# An antibody Fv against a basic surface of a cadmium resistance regulator

A surface rich in arginine and lysine poses a double problem: its charges need new partners as they leave water, while the hydrocarbon stems beneath them need nonpolar cover. The site studied here, on the cadmium resistance regulatory protein from Bacillota, mixed such residues with aromatic rings across helices, strands and loops.

Target sequence: MDVLDKADITCDQTLVETDKVIKVSDFLDKPNIKKYFYALSKISDEKKLKIVFSLIAQESLCVCDIAYILDCSIATASHHLRKLYDENILGREKRGKMAYYFIKDDDLKELFAQLNK

Starting Fv: VH: DVQLQESGPSLVKPSQTLSLTCSVTGDSVANEDWSWIRKFPGNRLEYMGYVLIDGSTGYNPSLKSRISITRDTSKNQYYLDLNSVTTEDTATYYCANDPLDYWGQGTLVTVSA VL: DIVLTQSPATLSVTPGNSVSLSCRASQSIKIDLHWYQQKSHESPRLLIKYKNRLQSGIPSRFSGSGSGTDFTLSINSVETEDFGMYFCQQDYNGKYTFGGGTKLEIK

Computed backbone of the complex, before any changes:
Amino acid sequence: MDVLDKADITCDQTLVETDKVIKVSDFLDKPNIKKYFYALSKISDEKKLKIVFSLIAQESLCVCDIAYILDCSIATASHHLRKLYDENILGREKRGKMAYYFIKDDDLKELFAQLNK
Amino acid sequence: DVQLQESGPSLVKPSQTLSLTCSVTGDSVANEDWSWIRKFPGNRLEYMGYVLIDGSTGYNPSLKSRISITRDTSKNQYYLDLNSVTTEDTATYYCANDPLDYWGQGTLVTVSA
Amino acid sequence: DIVLTQSPATLSVTPGNSVSLSCRASQSIKIDLHWYQQKSHESPRLLIKYKNRLQSGIPSRFSGSGSGTDFTLSINSVETEDFGMYFCQQDYNGKYTFGGGTKLEIK
């Protein structure tokens, strides 16, 4: 246990580096940064993240593929996929009896394009 | 091949509940998300709502207090109930999968005293 | 609600000629625009998803273009089986709306 009690540390104005706070606040207010935050906040849960990363690795996957990858029921996979569809992250189309999903969110595509470098 | 067939009354009186059935053949109703759409006189189409594989539903806000979509996997059917109808609910009603890749033939429902 | 305005309301064409059908959205829907055909006494038939993704079994004479607010369905060399109603549909933010339709008829 550290010798100092963390509960006694407070953040009053004498401890705040105002120039850093302003710079960070300005950065967070940039329109492209706000777009990435919004897009990433839509996929913040572990199941959604795994789906999106799976669709970065493979351009399209059916609901059965996703259920197998997530080790869950088709109903559970379908629930997460529908949430991502409603939030405009994924598109979907029927091929035979199976629905196939793909990433259509341009902000996420742009952000994750850097991962292949 | 998956086929959808709407059935139910062709005439309903104002203030009553409109109840329609969609019979699904060629696939299990449990394997897909399903929806209802209606077409008013004059060709205006309105999406009414859906039921998902997990049984959850979503409804057009304009209908939210009056609409219910349910399913029965043992009969391979899903249903539309629209409460408190008026003559403005006169339309051709279609069942379809969600997101509307294939549709039923439609059934005309007239709301008249 | 996102309003889709289709024009023209009626389009008369001689078979063999090419046509373009317009769908305009009241706000940007990015790529979330889909096209349907409906002939008399038939079910609507999906032609194109996400502005330009031609569906399986749809002839290659059909194509889609546009983005944002302005979308076009093109039919190259119209055939007699192509006459009927055409609807656009959007699903941006999960709330589906439809255009008023364009009737394609023989000249």

All structures and effects on binding described here were computed rather than measured. Binder residues are marked HC (heavy chain) or LC (light chain), and unmarked residues belong to the target. Numbering is sequential along each chain. Each variant was made from, and compared with, the best design so far, called the reference.

## HC L52I, HC P99Y and LC Y92H

HC L52I with HC P99Y and LC Y92H was likely a large improvement. HC Pro99 had rested against Arg92; the tyrosine also reached Glu93, Lys94 and Ala99 and hydrogen-bonded to Tyr101. LC His92 added a hydrogen bond to the existing packing on Asn88, while HC Ile52 stayed against Arg82. The tyrosine's reach offered a plausible explanation, although no change was tested alone. All three were carried forward.

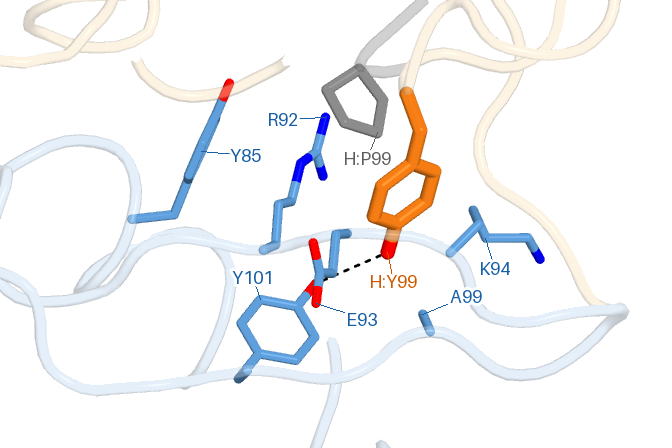
HC P99Y beside Arg92, Lys94 and Tyr101, with the old side chain gray, the new one orange and target residues blue. Throughout, dashed lines are the polar contacts of just the one model drawn; the text counts only contacts that most of the models share.

## HC I53T, HC D101W and LC D91R

The HC I53T, HC D101W and LC D91R changes were predicted to hurt binding severely. In the reference, HC Ile53 lay against Ile74 and Ser78, HC Asp101 touched Lys94, and LC Asp91 hydrogen-bonded to Tyr85. The variant could not be placed reliably, but trading away acids and adding arginine may have suited this basic surface poorly.

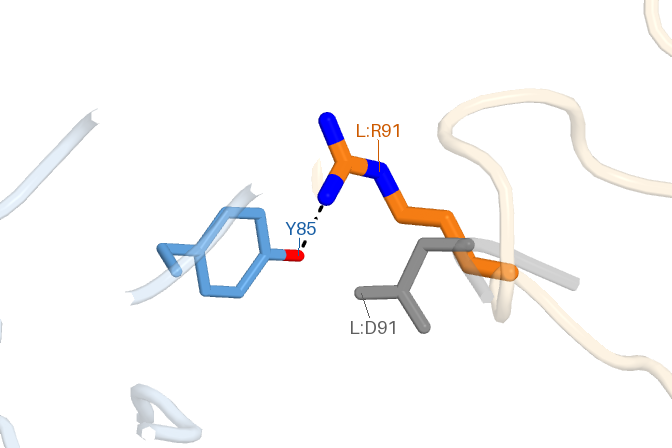
LC D91R beside Tyr85.

## HC I53H, LC R53I and LC D91Y

Here HC I53H, LC R53I and LC D91Y lowered predicted binding sharply. They removed the isoleucine beside Ile74, the arginine paired with Glu93 and the carboxylate bonded to Tyr85. With no dependable model of the complex, the loss could not be apportioned.

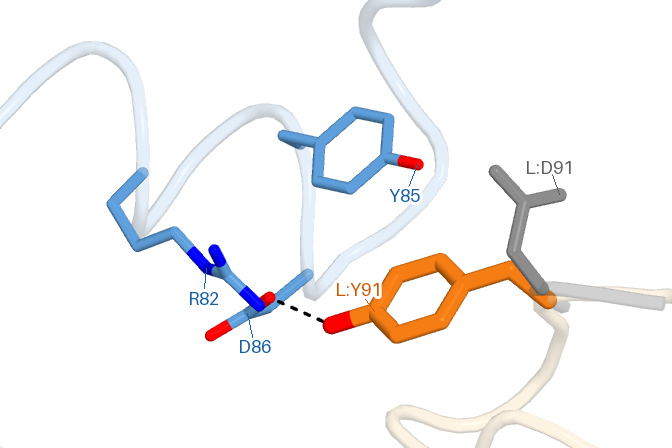
LC D91Y with Arg82, Tyr85 and Asp86.

## HC I53R and LC Y50F

Compared with the reference, the binder carrying HC I53R and LC Y50F showed a loss of computed affinity. HC Arg53 only grazed the patch that isoleucine had covered. LC Tyr50 had contacted Gly91 and Phe102 and hydrogen-bonded to the Arg92 backbone; phenylalanine, lacking the hydroxyl, lay against Glu93 instead. Hydrogen bonds from HC Tyr99 and LC Lys49 also disappeared, suggesting a wider disturbance.

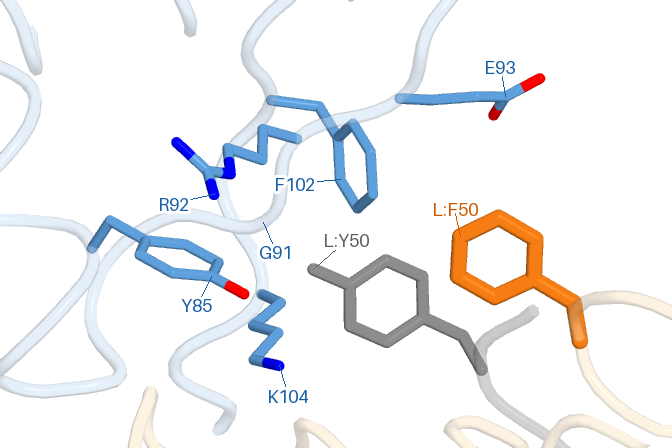
LC Y50F among Gly91, Arg92, Glu93 and Phe102.

## HC Y102R and LC I31Y

The predicted effect of HC Y102R with LC I31Y was essentially neutral. HC Tyr102 had hydrogen-bonded to the Gly96 backbone, whereas arginine found no lasting partner. LC Tyr31 packed against Lys104, which isoleucine had only brushed, and bonded to its backbone. Gains and losses may have cancelled, and the reference was retained.

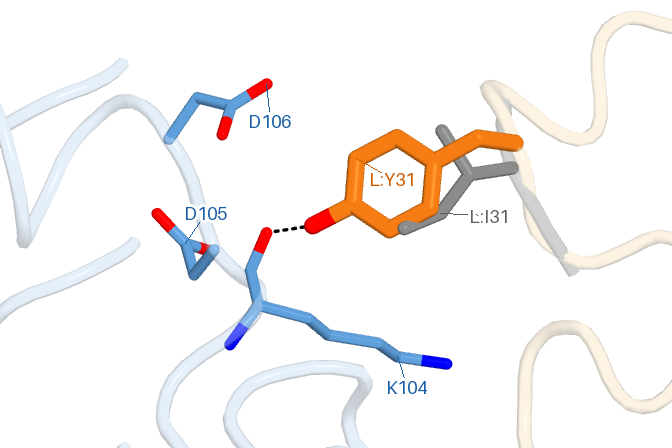
LC I31Y near Lys104, Asp105 and Asp106.

## HC I52V, HC D101E and LC D32I

HC I52V with HC D101E and LC D32I was likely a major setback. The changes shortened the side chain against Arg82, lengthened the one against Lys94 and removed the acid paired with Lys104. Leaving that lysine uncompensated may have been costly, although the new contacts were uncertain.

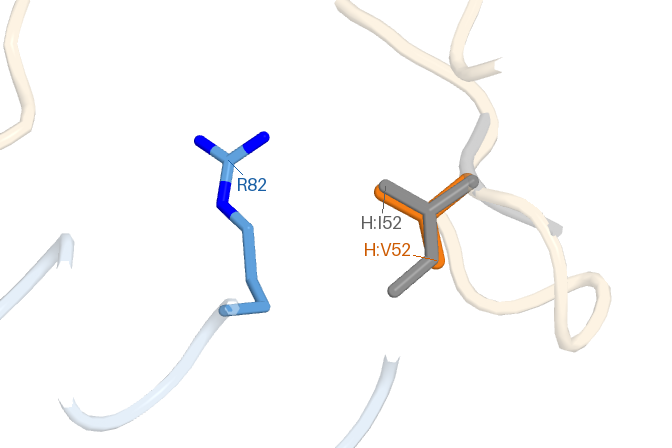
HC I52V beside Arg82, with the variant laid onto the reference's pose.

## HC Y50I, HC D101Y and LC D91E

The HC Y50I, HC D101Y and LC D91E changes hurt modelled binding badly. They replaced the ring against Arg82 and the acid beside Lys94, and extended the acid that had met Tyr85. No reliable arrangement emerged to show which mattered most.

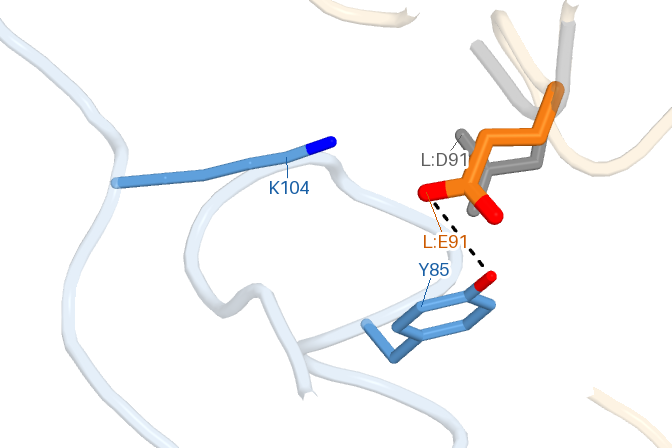
LC D91E with Tyr85 and Lys104.

## LC H92L and LC Y96P

Here LC H92L and LC Y96P raised predicted binding, and both entered the reference. Leucine kept histidine's packing on Asn88 without its hydrogen bond. Proline gave up tyrosine's hydrogen bonds to Tyr85 and Arg92 and made no persistent contact. The contacts did not explain the gain; proline may have restrained the loop in a useful shape.

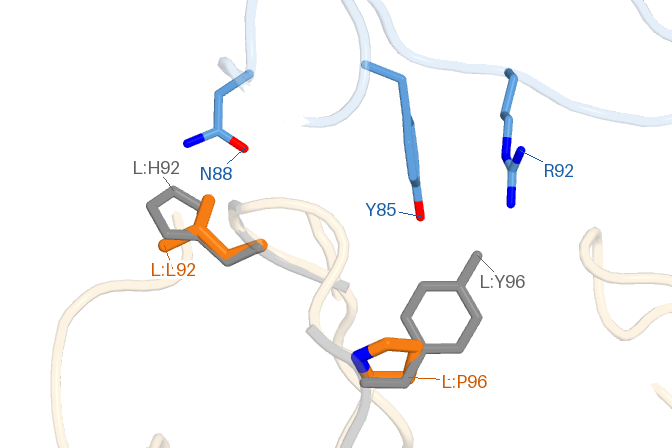
LC Y96P and LC H92L near Tyr85, Asn88 and Arg92.

## HC D33P and LC G94L

Relative to the new reference, the binder carrying HC D33P and LC G94L showed a large loss of predicted affinity. Proline abolished the salt bridge to Arg92. Leucine touched Asp86, but glycine's backbone hydrogen bond to Arg82 was gone, as were the bonds from neighboring LC Asn93 to Asn88. The new contacts apparently could not repay these polar losses.

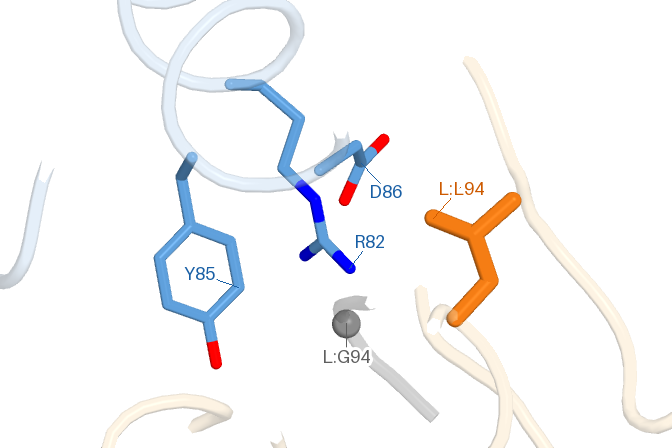
LC G94L among Arg82, Tyr85 and Asp86.

## HC E32D and HC Y102N

The computed effect of HC E32D with HC Y102N was favorable, and both were kept. The shorter acid preserved the salt bridge to Lys94, perhaps with less flexibility to surrender. HC Tyr102 by then only skimmed Lys94, and asparagine made no stable contact. Elsewhere, HC Val2 settled against Lys97. Either change could have been responsible.

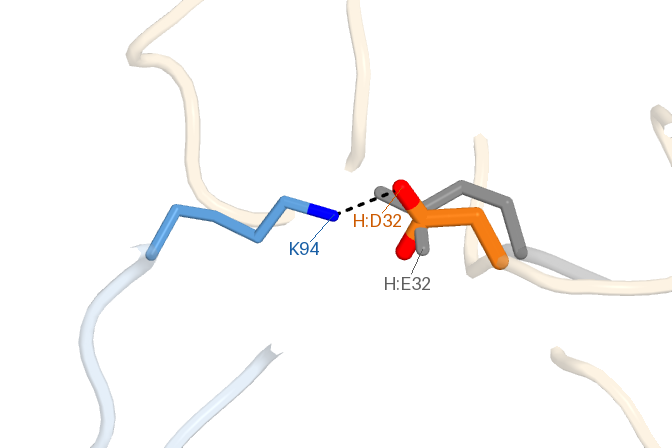
HC E32D beside Lys94.

## LC K49Q and LC Y50F

LC K49Q with LC Y50F was likely a setback. Both original residues had hydrogen-bonded to the Arg92 backbone. Glutamine merely brushed Glu93, while phenylalanine kept only the packing on Phe102. An exposed strand backbone needs polar partners when covered, which may explain the loss.

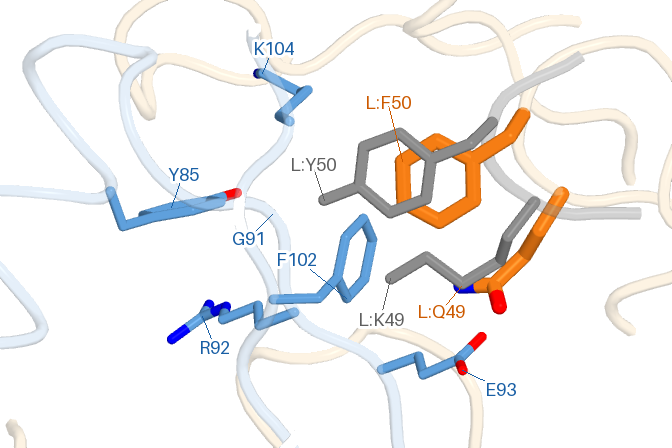
LC Y50F and LC K49Q near Arg92, Glu93 and Phe102.

## HC G26P and LC R53Y

The HC G26P and LC R53Y changes were predicted to hurt binding. Glycine's backbone had bonded to Lys97, and arginine had paired with Glu93 and lain against Phe102. Neither replacement held a contact. A new salt bridge from HC Asp27 to Lys97, and relief of the like-charge approach to Arg95, seemed insufficient compensation.

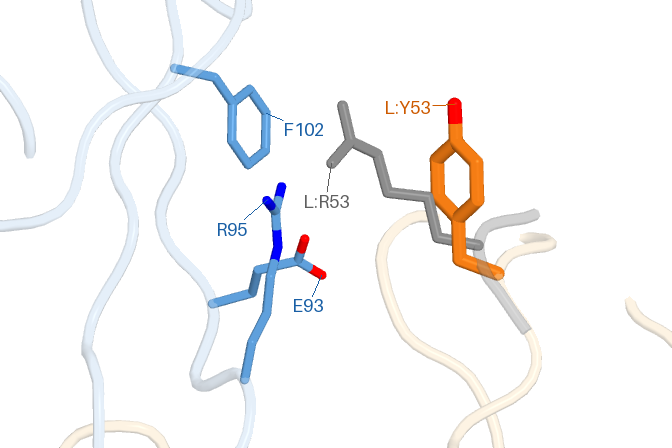
LC R53Y with Glu93, Arg95 and Phe102.

## LC Y50N, LC D91N and LC G94A

Here LC Y50N, LC D91N and LC G94A greatly lowered computed binding. They removed the ring against Gly91 and Phe102, neutralized the partner of Tyr85 and added a methyl group near Arg82 and Asp86. Amides can still hydrogen-bond, but the complex was too uncertain to show whether these did.

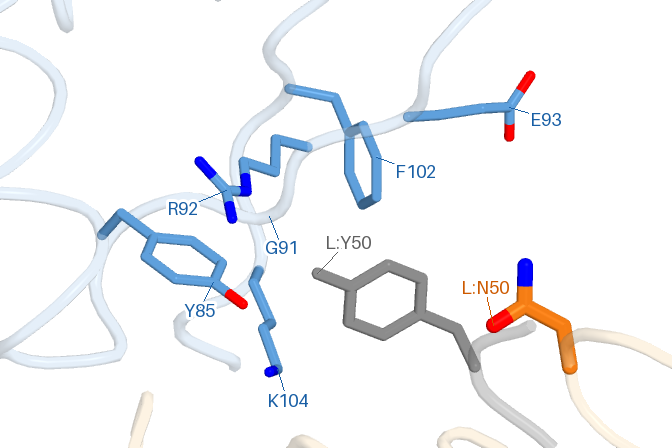
LC Y50N near Gly91, Arg92 and Phe102.

## HC Y50L and HC I53L

Against the reference, the binder carrying HC Y50L and HC I53L showed a steep fall in predicted affinity. Tyrosine had covered Arg82, and isoleucine Ile74 and Ser78; the leucine variant found no convincing placement. Since leucine is also hydrophobic, shape or aromatic character probably mattered at one or both positions.

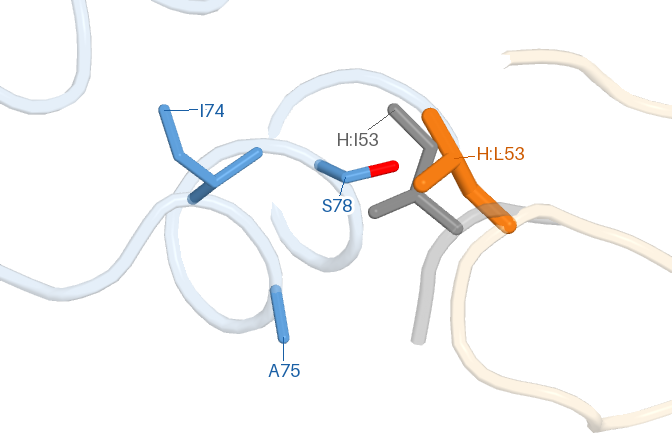
HC I53L beside Ile74, Ala75 and Ser78.

## HC Y50W and LC D91F

The modelled effect of HC Y50W with LC D91F was strongly unfavorable. Tryptophan still lay against Arg82 and phenylalanine against Tyr85, but aspartate's hydrogen bond to Tyr85 was lost. Packing may have been a poor substitute for that bond, although the bulkier tryptophan could also have contributed.

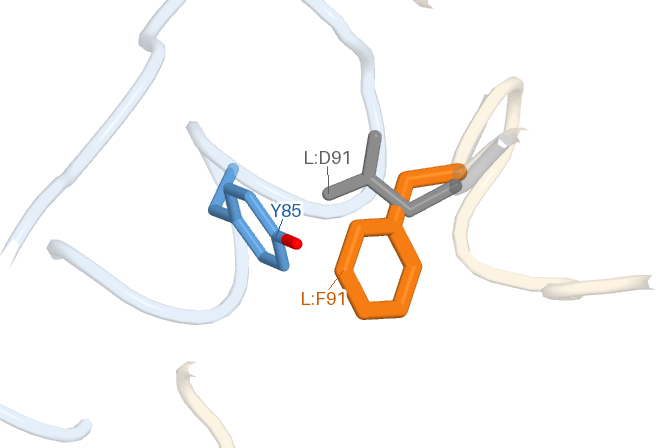
LC D91F beside Tyr85.

## HC I53Y and LC Y50R

HC I53Y with LC Y50R was likely a severe setback. A large ring replaced the compact side chain at Ile74 and Ser78, and a cation replaced the tyrosine bonded to the Arg92 backbone. Crowding and repulsion were plausible causes, but no trustworthy structure confirmed either.

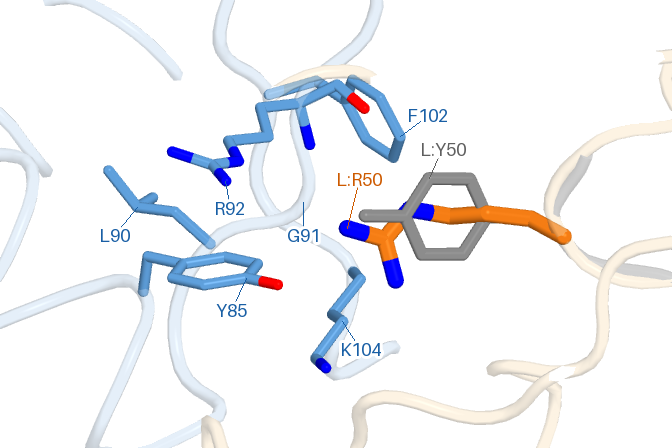
LC Y50R near Arg92, Phe102 and Lys104, with the variant laid onto the reference's pose.

## LC D32N and LC Y50N

The LC D32N and LC Y50N changes hurt predicted binding greatly. The first removed the charge paired with Lys104, the second the ring against Gly91 and Phe102. The new contacts were unresolved, but a small neutral amide would be expected to fill neither role well.

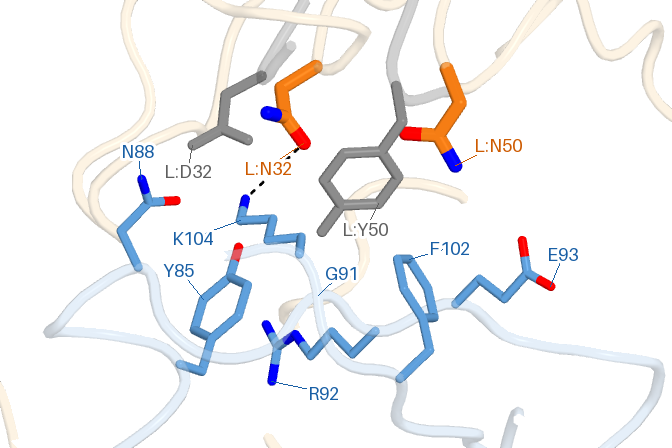
LC Y50N and LC D32N with Arg92, Phe102 and Lys104.

## What the target asked of a binder

The best design carried HC E32D, L52I, P99Y and Y102N together with LC Y92L and Y96P. It was predicted to bind far better than the starting Fv, with moderate confidence in its modelled interface.

Final Fv: VH: DVQLQESGPSLVKPSQTLSLTCSVTGDSVANDDWSWIRKFPGNRLEYMGYVIIDGSTGYNPSLKSRISITRDTSKNQYYLDLNSVTTEDTATYYCANDYLDNWGQGTLVTVSA VL: DIVLTQSPATLSVTPGNSVSLSCRASQSIKIDLHWYQQKSHESPRLLIKYKNRLQSGIPSRFSGSGSGTDFTLSINSVETEDFGMYFCQQDLNGKPTFGGGTKLEIK

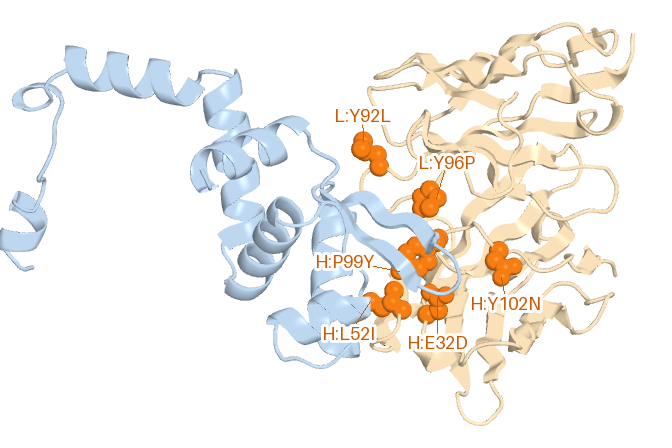
The final complex, with the target pale blue, the binder pale orange and side chains that differ from the start shown as orange spheres.

The predictions favored carboxylates opposite the target's cations: HC Asp32 at Lys94, HC Asp33 at Arg92, HC Asp98 at Arg82 and Arg92, and LC Asp32 at Lys104. LC Arg53 supplied the reverse pairing with Glu93. They also favored tyrosines that both packed and hydrogen-bonded, with HC Tyr99 reaching Tyr101 and LC Tyr50 joining LC Lys49 at the Arg92 backbone. Along the helical part of the site, the preferred designs kept HC Tyr50 against Arg82, the branched HC Ile53 against Ile74, and the short acceptor LC Asp91 at Tyr85.

The changes to avoid, by these predictions, were those that removed salt-bridging charges or replaced HC Tyr50, HC Ile53, LC Tyr50 or LC Asp91, even with close relatives. There was more latitude at HC position 102 and LC positions 92 and 96. Because every variant combined changes, these preferences remained inferences about individual residues.